The site on this phenazine biosynthesis protein posed a problem of mixed chemistry. Aromatic and aliphatic side chains, spread over helices, strands and loops, lay among acidic ones, so a nanobody had to cover greasy surface without leaving buried carboxylates short of partners. All structures and binding outcomes described here were predicted, and none was measured.

Target sequence: MNASSNTSPSSPSDNKTSFTNPTGDASQAEVNRRTVERFLASGHGDALLHRHELFCTDAISGLWTTDSGAPAYAQGRDNIAKYDVWSSQHFPDWEWFNVHIWTTDDPDWLWAEADGRGTVILPGHDPVHYENHFLYSFEMRDGLIAREREFMNPVIEMKALGLDTPTIDLGDFPQA

Starting nanobody: EVQLVESGGGLVQAGGSLRLSCVASGITNGPYYQAWYRQPPGNERDWVATIYFSTGTYADSVKGRFTVSRDNAKNTLYLQMNSLEPEDTATYYCWDFLGNIWGQGTLVTVSS

A model of the two together, with the target as the first chain:
């Protein structure tokens, strides 16, 4: 089976690494993949400070894995830009790696897996090295991001900051 | 657009208590990381307390006297200030990480 020999879609790096919106005969799915590739190539520095340009004017961007279960998000490209300025100062060396982008039957709906690492600098905490695992959902409109949902493990981040974290009770779970 | 409005400031005698509120309005939902800062008269803005999810951290000068908390259903951040000292006199500001925005401030004056 040809698909089973490549059982998962390959990394978006196979996409010739262009992070501009192409013109000409590229499919909408290919345009959308390139936009998401640019998002996940924008971890710090100037690339991060321009990342808001990848979003629709009315876009939503944020975290869905919160302690309350309610999402925490920014509404609008201008607010996303403000967050990216803050992020560039407090996560000055953030790096995405192990990036895999998955297209779906809907060309305007993509998923991505990525790992991230960097130094976190926040008030009330010593600088700390932090790593996490991320899932992203992207809803696209006209080659731009209309909604970006981040799913990550907040317990890892809380532990890195020295905060109290929940304990999982393994009561009836199978044990060795 | 997200807006933050602080309230609850006022004049209080030393040893007294106040509770400050910061109501987030607009479209920001479920704050991820919020903080309280204060600006004493004629001085720069100082960090007071941070809440990350439901866990608070505090500047040394306020530990044990101040408590930060949040009611997500009301989209409101609180600062409970106990055992107030004249040195706590300042304009208190809340801050929200997702919008990188500040409130307009609420004045707390602690008299001796």
């Amino acid at each position: 089976m040809n698909a089973s020999s490549n059982t998962s879609p390959s990394s978006p790096s196979d996409n010739k690494t262009s992070f501009t919106n192409p013109t000409g005969d590229a499919s909408q799915a290919e345009v959308n993949r390139r936009t998401v590739e640019r998002f996940l190539a924008s971890g710090h520095g100037d690339a991060l400070l321009h990342r808001h340009e990848l979003f629709c004017t009315d876009a939503i961007s944020g975290l869905w894995t919160t302690d309350s279960g309610a999402p925490a998000y920014a509404q609008g490209r201008d607010n996303i830009a403000k967050y990216d300025v803050w992020s560039s100062q407090h996560f000055p060396d953030w790096e995405w790696f192990n990036v895999h982008i998955w297209t779906t039957d809907d060309p305007d709906w993509l998923w991505a897996e990525a790992d991230g690492r960097g130094t976190v600098i926040l008030p009330g905490h010593d600088p700390v090295h932090y790593e996490n695992h991320f899932l992203y959902s992207f809803e696209m409109r006209d080659g731009l991001i209309a909604r970006e949902r981040e799913f990550m493990n907040p317990v890892i981040e809380m532990k890195a900051l020295g905060l109290d974290t929940p304990t999982i009770d393994l009561g009836d779970f199978p044990q060795a | 657009e997200v807006q933050l409005v602080e309230s609850g400031g006022g004049l209080v005698q030393a040893g007294g208590s106040l509770r400050l509120s910061c109501v987030a309005s607009g479209i920001t939902n479920g704050p991820y990381y919020q903080a309280w800062y204060r600006q004493p008269p004629g001085n720069e803005r100082d960090w007071v307390a941070t809440i990350y999810f439901s866990t608070g951290t505090y500047a040394d000068s306020v530990k044990g006297r101040f408590t930060v908390s949040r009611d997500n259903a009301k989209n409101t951040l609180y600062l409970q200030m106990n055992s107030l000292e004249p040195e706590d006199t300042a304009t208190y500001y809340c801050w929200d990480f997702l919008g990188n925005i500040w409130g307009q401030g609420t004045l707390v004056t602690v008299s001796s």

Residues were numbered sequentially along each chain, not by an antibody scheme. In the starting model, the binder's CDR2 set Tyr52 against target Glu157 and Met158, Phe53 against Leu63 and Pro154, and Ser54 against Asp67. CDR1 and CDR3 shared target Ala72, Tyr73 and Trp86, while framework Trp47 met target Pro123 and Gly124. Each candidate carried script-chosen replacements in the incumbent, the best binder so far.

With T55M in CDR2, the modelled interface deteriorated. Threonine had rested on target Leu163, whereas methionine lay against Met158 and Asp164. The longer, more flexible side chain may have fitted this loop poorly.

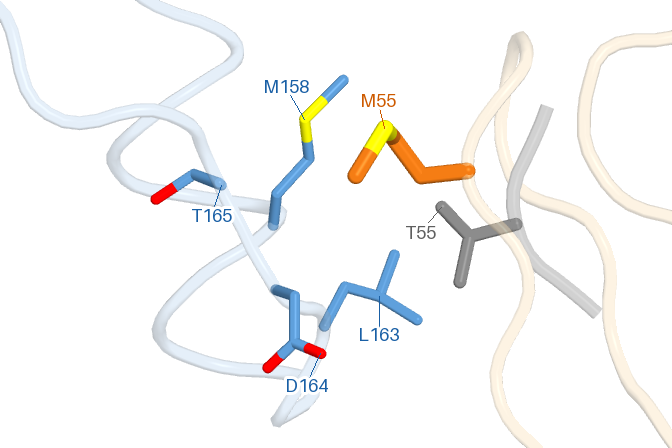
T55M beside target Met158, Leu163, Asp164 and Thr165, with the old side chain gray, the new one orange and target residues blue. The close-ups each come from a single predicted structure, whose polar contacts are dashed; the text goes by what most predictions agree on, which may be fewer bonds.

T55G left the modelled interface about as it was. Glycine only grazed target Leu163, and binder Tyr52 exchanged its contact with target Met158 for one with Leu122. The threonine side chain apparently contributed little in this pose.

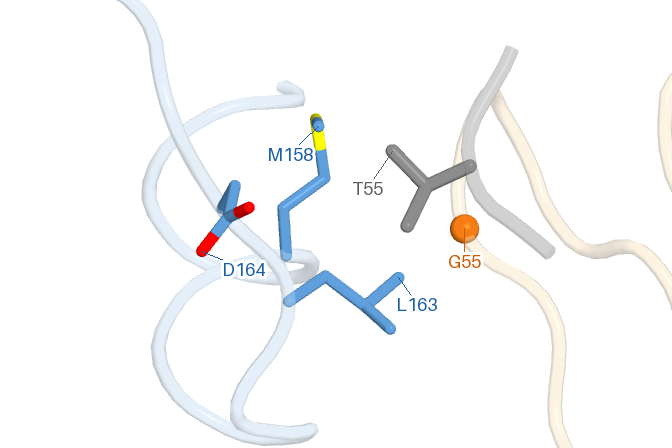
T55G with target Met158, Leu163 and Asp164.

Y52D in CDR2 came together with L98F in CDR3, and the modelled interface deteriorated sharply. Tyr52 had hydrogen-bonded to target Glu157 and lain against Met158, Leu161 and Leu163, while Leu98 had covered target Ala72 and Tyr73. The candidate could not be placed reliably. Putting a carboxylate near Glu157 was a plausible cause, but this pair alone could not settle it.

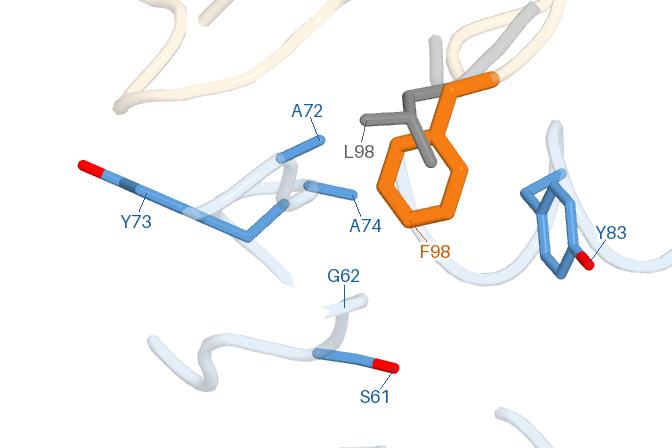
L98F, with the variant laid onto the earlier design's pose, near target Ser61, Gly62, Ala72, Tyr73, Ala74 and Tyr83.

L98F by itself made no appreciable difference. Phenylalanine kept the contacts with target Ala72 and Tyr73 and extended to Ala74, so this strand accepted either hydrophobe. That pointed to Y52D as the likely source of the preceding loss.

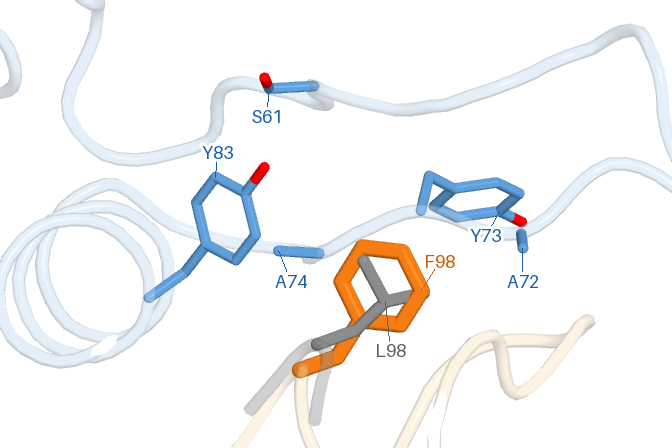
L98F with target Ser61, Ala72, Tyr73, Ala74 and Tyr83.

The CDR1 pair N29F and Y33M brought a large deterioration. Asn29 had leaned on target Tyr73, and Tyr33 on target Trp86 and Leu122. No dependable pose emerged afterward, so the contacts could not show which replacement was responsible.

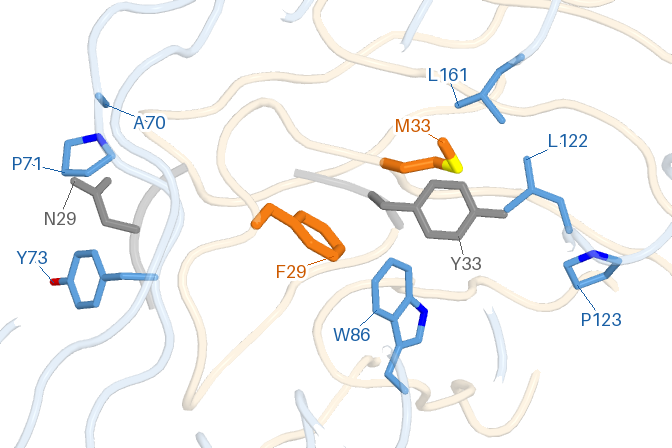
Y33M and N29F with target Ala70, Pro71, Tyr73, Trp86, Leu122, Pro123 and Leu161.

After Y32K in CDR1, the modelled interface held steady. The tyrosine's contacts with target Leu63 and Ala72 gave way to a salt bridge between lysine and Glu157. Binder Tyr33 also gained a hydrogen bond to that glutamate, while Thr55 left target Leu163. Charge pairing seemed to repay the lost hydrophobic contact without exceeding it.

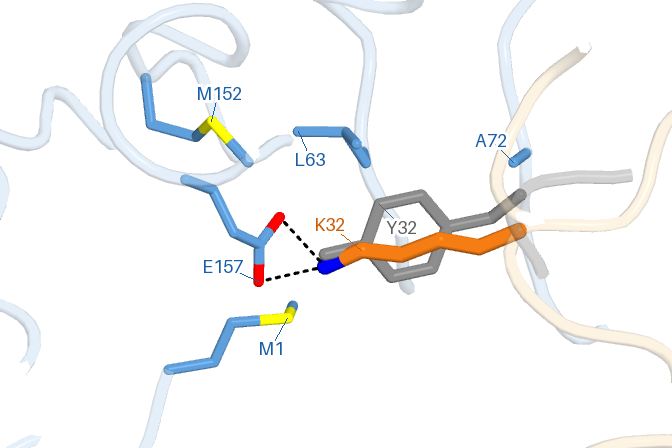
Y32K with target Met1, Leu63, Ala72, Met152 and Glu157.

Combining L98F and I101W in CDR3 left the modelled interface essentially unchanged. Phe98 met target Ala72 and Tyr83 in place of Ala72 and Tyr73. Ile101 had only brushed target Lys82, and tryptophan found no consistent partner, so its extra surface apparently went unused. Binder Tyr33 lost contact with target Trp86.

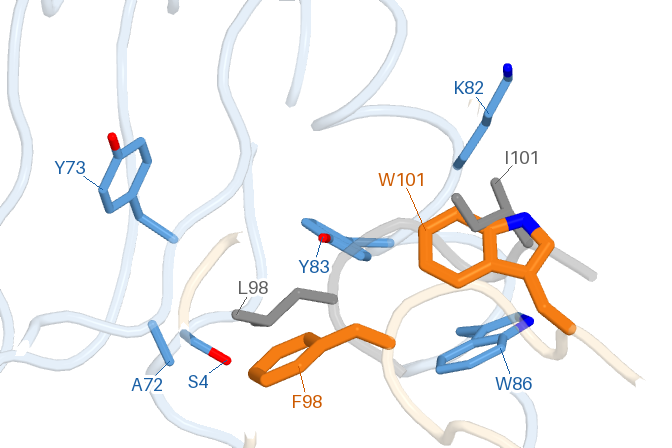
L98F and I101W with target Ser4, Ala72, Tyr73, Lys82, Tyr83 and Trp86.

The candidate carrying W95R in CDR3 came out level with the incumbent. Tryptophan had lain against target Trp86, whereas arginine scarcely reached Gln89. Binder Leu98 picked up target Tyr83, which may have offset the lost aromatic contact.

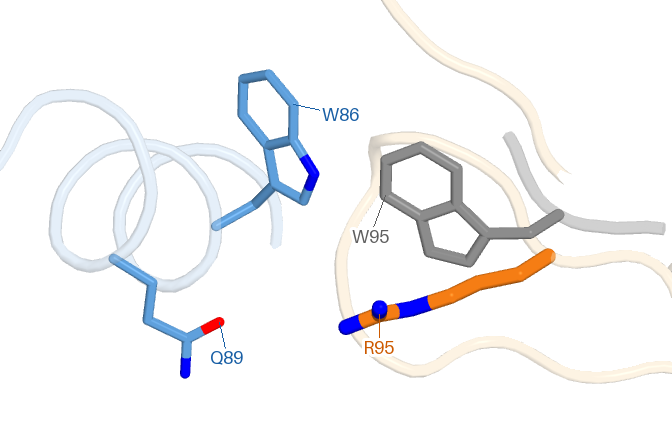
W95R with target Trp86 and Gln89.

T28F in CDR1 neither improved nor worsened the modelled interface. Threonine had skimmed target Tyr73, and the phenyl ring settled against Ala74 and Asn79. Touching more of the target was evidently not enough in itself.

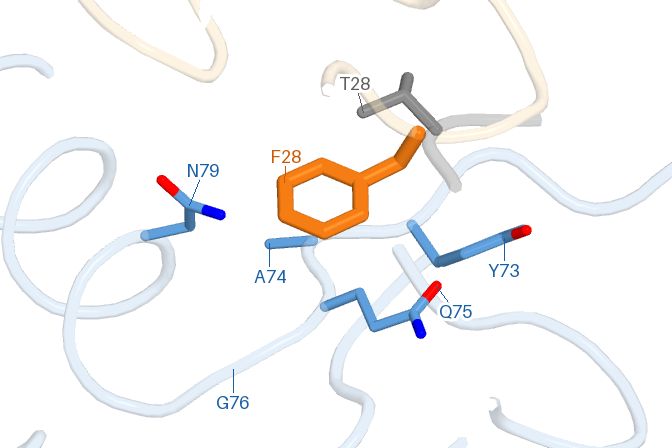
T28F with target Tyr73, Ala74, Gln75, Gly76 and Asn79.

With Y32D, the modelled interface deteriorated greatly. The ring that had covered target Leu63 and Ala72 was gone, and the binder had no trustworthy placement. Since lysine had been tolerated here, ring loss alone was an unlikely explanation. More probably, aspartate was repelled by target Glu157, with which lysine had paired.

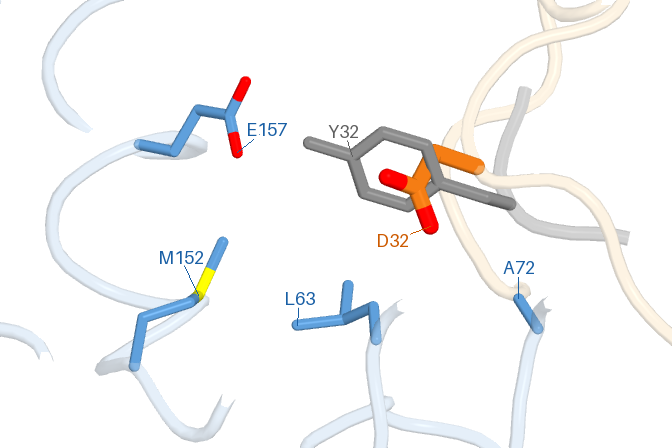
Y32D with target Leu63, Ala72, Met152 and Glu157.

N29R made the modelled interface deteriorate. Arginine kept asparagine's contact with target Tyr73 and added a hydrogen bond to its backbone, and binder Tyr33 gained one to Glu157. However, Tyr33 parted from target Trp86, Phe53 from target Leu63, and Ser54 lost a hydrogen bond to target Asp67. Accommodating the longer side chain may have disturbed the fit elsewhere.

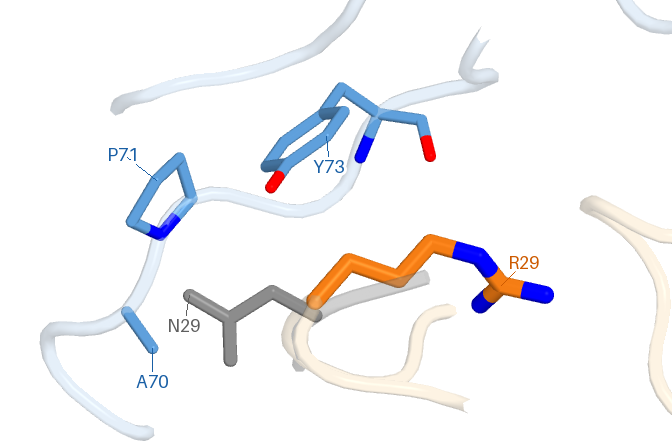
N29R with target Ala70, Pro71 and Tyr73.

G99Y in CDR3 had no clear effect on the modelled interface. Glycine had hardly touched target Lys82, while tyrosine hydrogen-bonded to the backbone of Tyr73 and rested on Ala74 and Asn79. Binder Tyr37 gained target Pro123, but Tyr33 lost target Trp86, perhaps cancelling the gains. The starting design remained the incumbent.

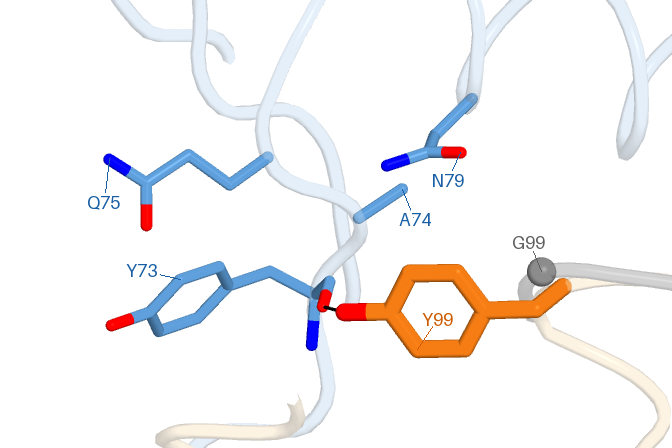
G99Y with target Tyr73, Ala74, Gln75 and Asn79.

With F97Y in CDR3, the modelled interface improved, and this candidate became the incumbent. Both rings lay against target Tyr83 and Trp86 on a helix, so the contacts did not explain the gain. A hydroxyl can suit a partly exposed ring edge while preserving aromatic packing, but no new hydrogen bond appeared in this model.

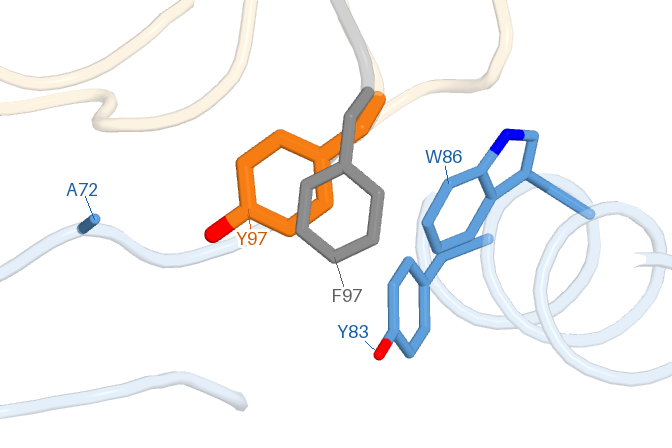
F97Y with target Ala72, Tyr83 and Trp86.

G30S and Y33V were made together in CDR1, and the modelled interface deteriorated. Serine hydrogen-bonded to target Ser68, which glycine had only grazed, and binder Tyr32 gained a hydrogen bond to Glu157. Valine kept no steady contact where Tyr33 had met target Trp86 and Leu122. The lost packing may have outweighed the polar gains, though neither replacement was isolated.

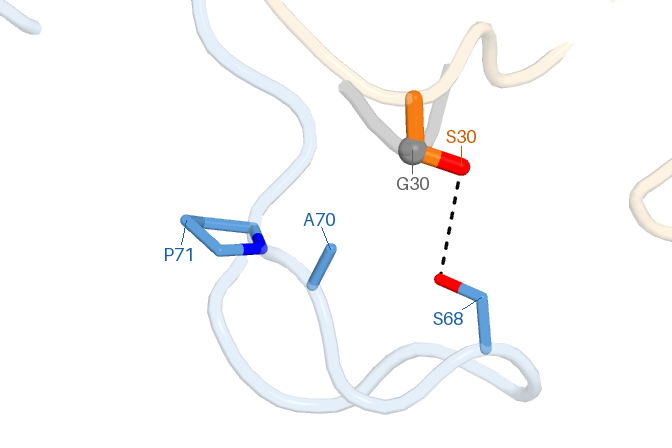
G30S with target Ser68, Ala70 and Pro71.

T57S in CDR2 improved the modelled interface and was carried forward alongside F97Y. In the incumbent, threonine had made only glancing contact with target His125 and Leu163, and serine did the same. Elsewhere, binder Asn100 gained a hydrogen bond to the backbone of target Lys82, and Ser54 lost one to target Asp67. The local contacts did not reveal why removing a methyl group helped.

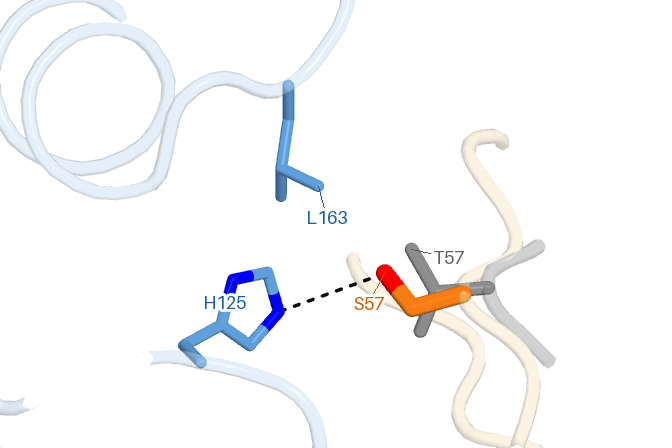
T57S with target His125 and Leu163.

When Y33M was paired with T55V, the modelled interface improved, and both replacements entered the incumbent. Tyr33 had rested on target Trp86 and Leu122, whereas methionine merely brushed Leu161. Thr55 had by then been touching target Leu163 and hydrogen-bonding to the backbone of Asp164. Valine, similar in shape but nonpolar, nestled against Met158, Asp164, Thr165 and Pro166 instead.

The pose also moved. Binder Tyr37 came to rest on target Pro123 and hydrogen-bonded to its backbone, Trp47 slid from target Pro123 and Gly124 to His125, and Thr28 left target Tyr73. The gain may have come from this reseating, and neither replacement could be credited alone. Met33 was at least acceptable in this setting, which cast suspicion on N29F in the earlier pair.

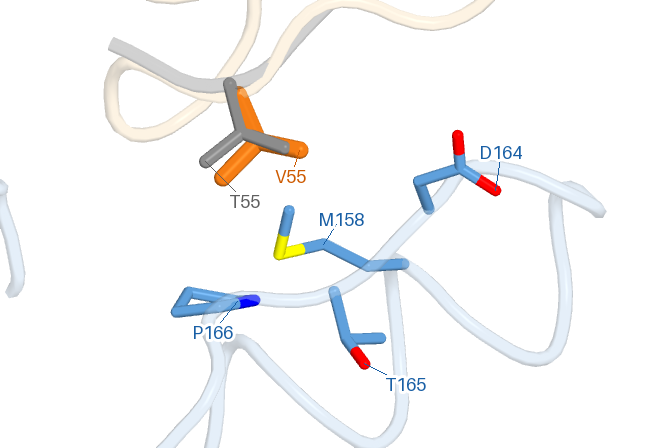
T55V, with the old binder laid onto the new pose, near target Met158, Asp164, Thr165 and Pro166.

Under W95T, the modelled interface deteriorated severely. Tryptophan had spanned target Trp86 and Pro123, and threonine held on to neither. The binder shifted, with Tyr37 losing its hydrogen bond to target Pro123 and Thr50 its contact with target Leu163. Binder Phe53 traded target Thr65 for Leu63, and Tyr52 gained target Leu161. Arginine had been tolerated here earlier, so either the indole mattered more in the reseated pose or threonine was simply too short.

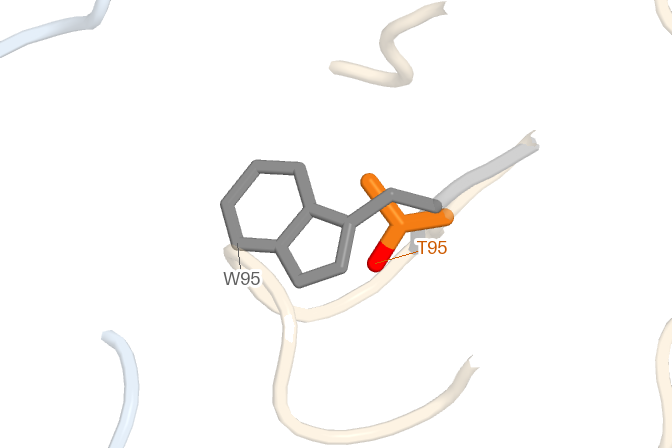
W95T, with the old binder laid onto the new pose and no target residue close enough to be drawn.

The best design overall carried Y33M, T55V, T57S and F97Y. Its modelled interface was greatly improved over the start and was predicted with confidence.

Final nanobody: EVQLVESGGGLVQAGGSLRLSCVASGITNGPYMQAWYRQPPGNERDWVATIYFSVGSYADSVKGRFTVSRDNAKNTLYLQMNSLEPEDTATYYCWDYLGNIWGQGTLVTVSS

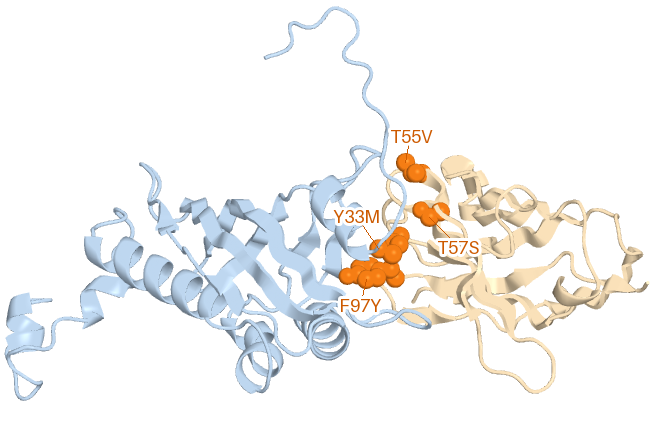
The whole final complex, with the target pale blue, the binder pale orange and side chains that differ from the start as orange spheres.

The predictions favored a binder that covered this site with aromatic rings and supplied hydrogen bonds at their edges. In CDR2, that meant Tyr52 bonding to target Glu157 while lying on Met158 and Leu163, Phe53 between the target loop from Thr65 to Asp67 and the helix bearing Pro154, and Ser54 bonding to target Asp67. Compact side chains suited the neighboring positions, with Val55 against target Met158 and the loop beyond it, and Ser57 bonding to the backbone of target Asp164.

In CDR3, the favored arrangement had Trp95 across target Trp86 and Pro123, and Tyr97 against target Trp86, His90 and Leu122. In the final pose, that tyrosine also hydrogen-bonded to His90 and, through its own backbone, to Trp86. The framework aromatics Tyr37, Trp47 and Trp102 lined the target loop from Pro123 to His125.

The predictions disfavored aspartate near target Glu157, clearly at binder position 32 and probably at 52. They also went against arginine and possibly other bulky residues at 29, methionine at 55, and threonine at 95 in the final pose. Larger aromatics at binder positions 28, 98, 99 and 101 brought no predicted benefit, even where they reached more of the target.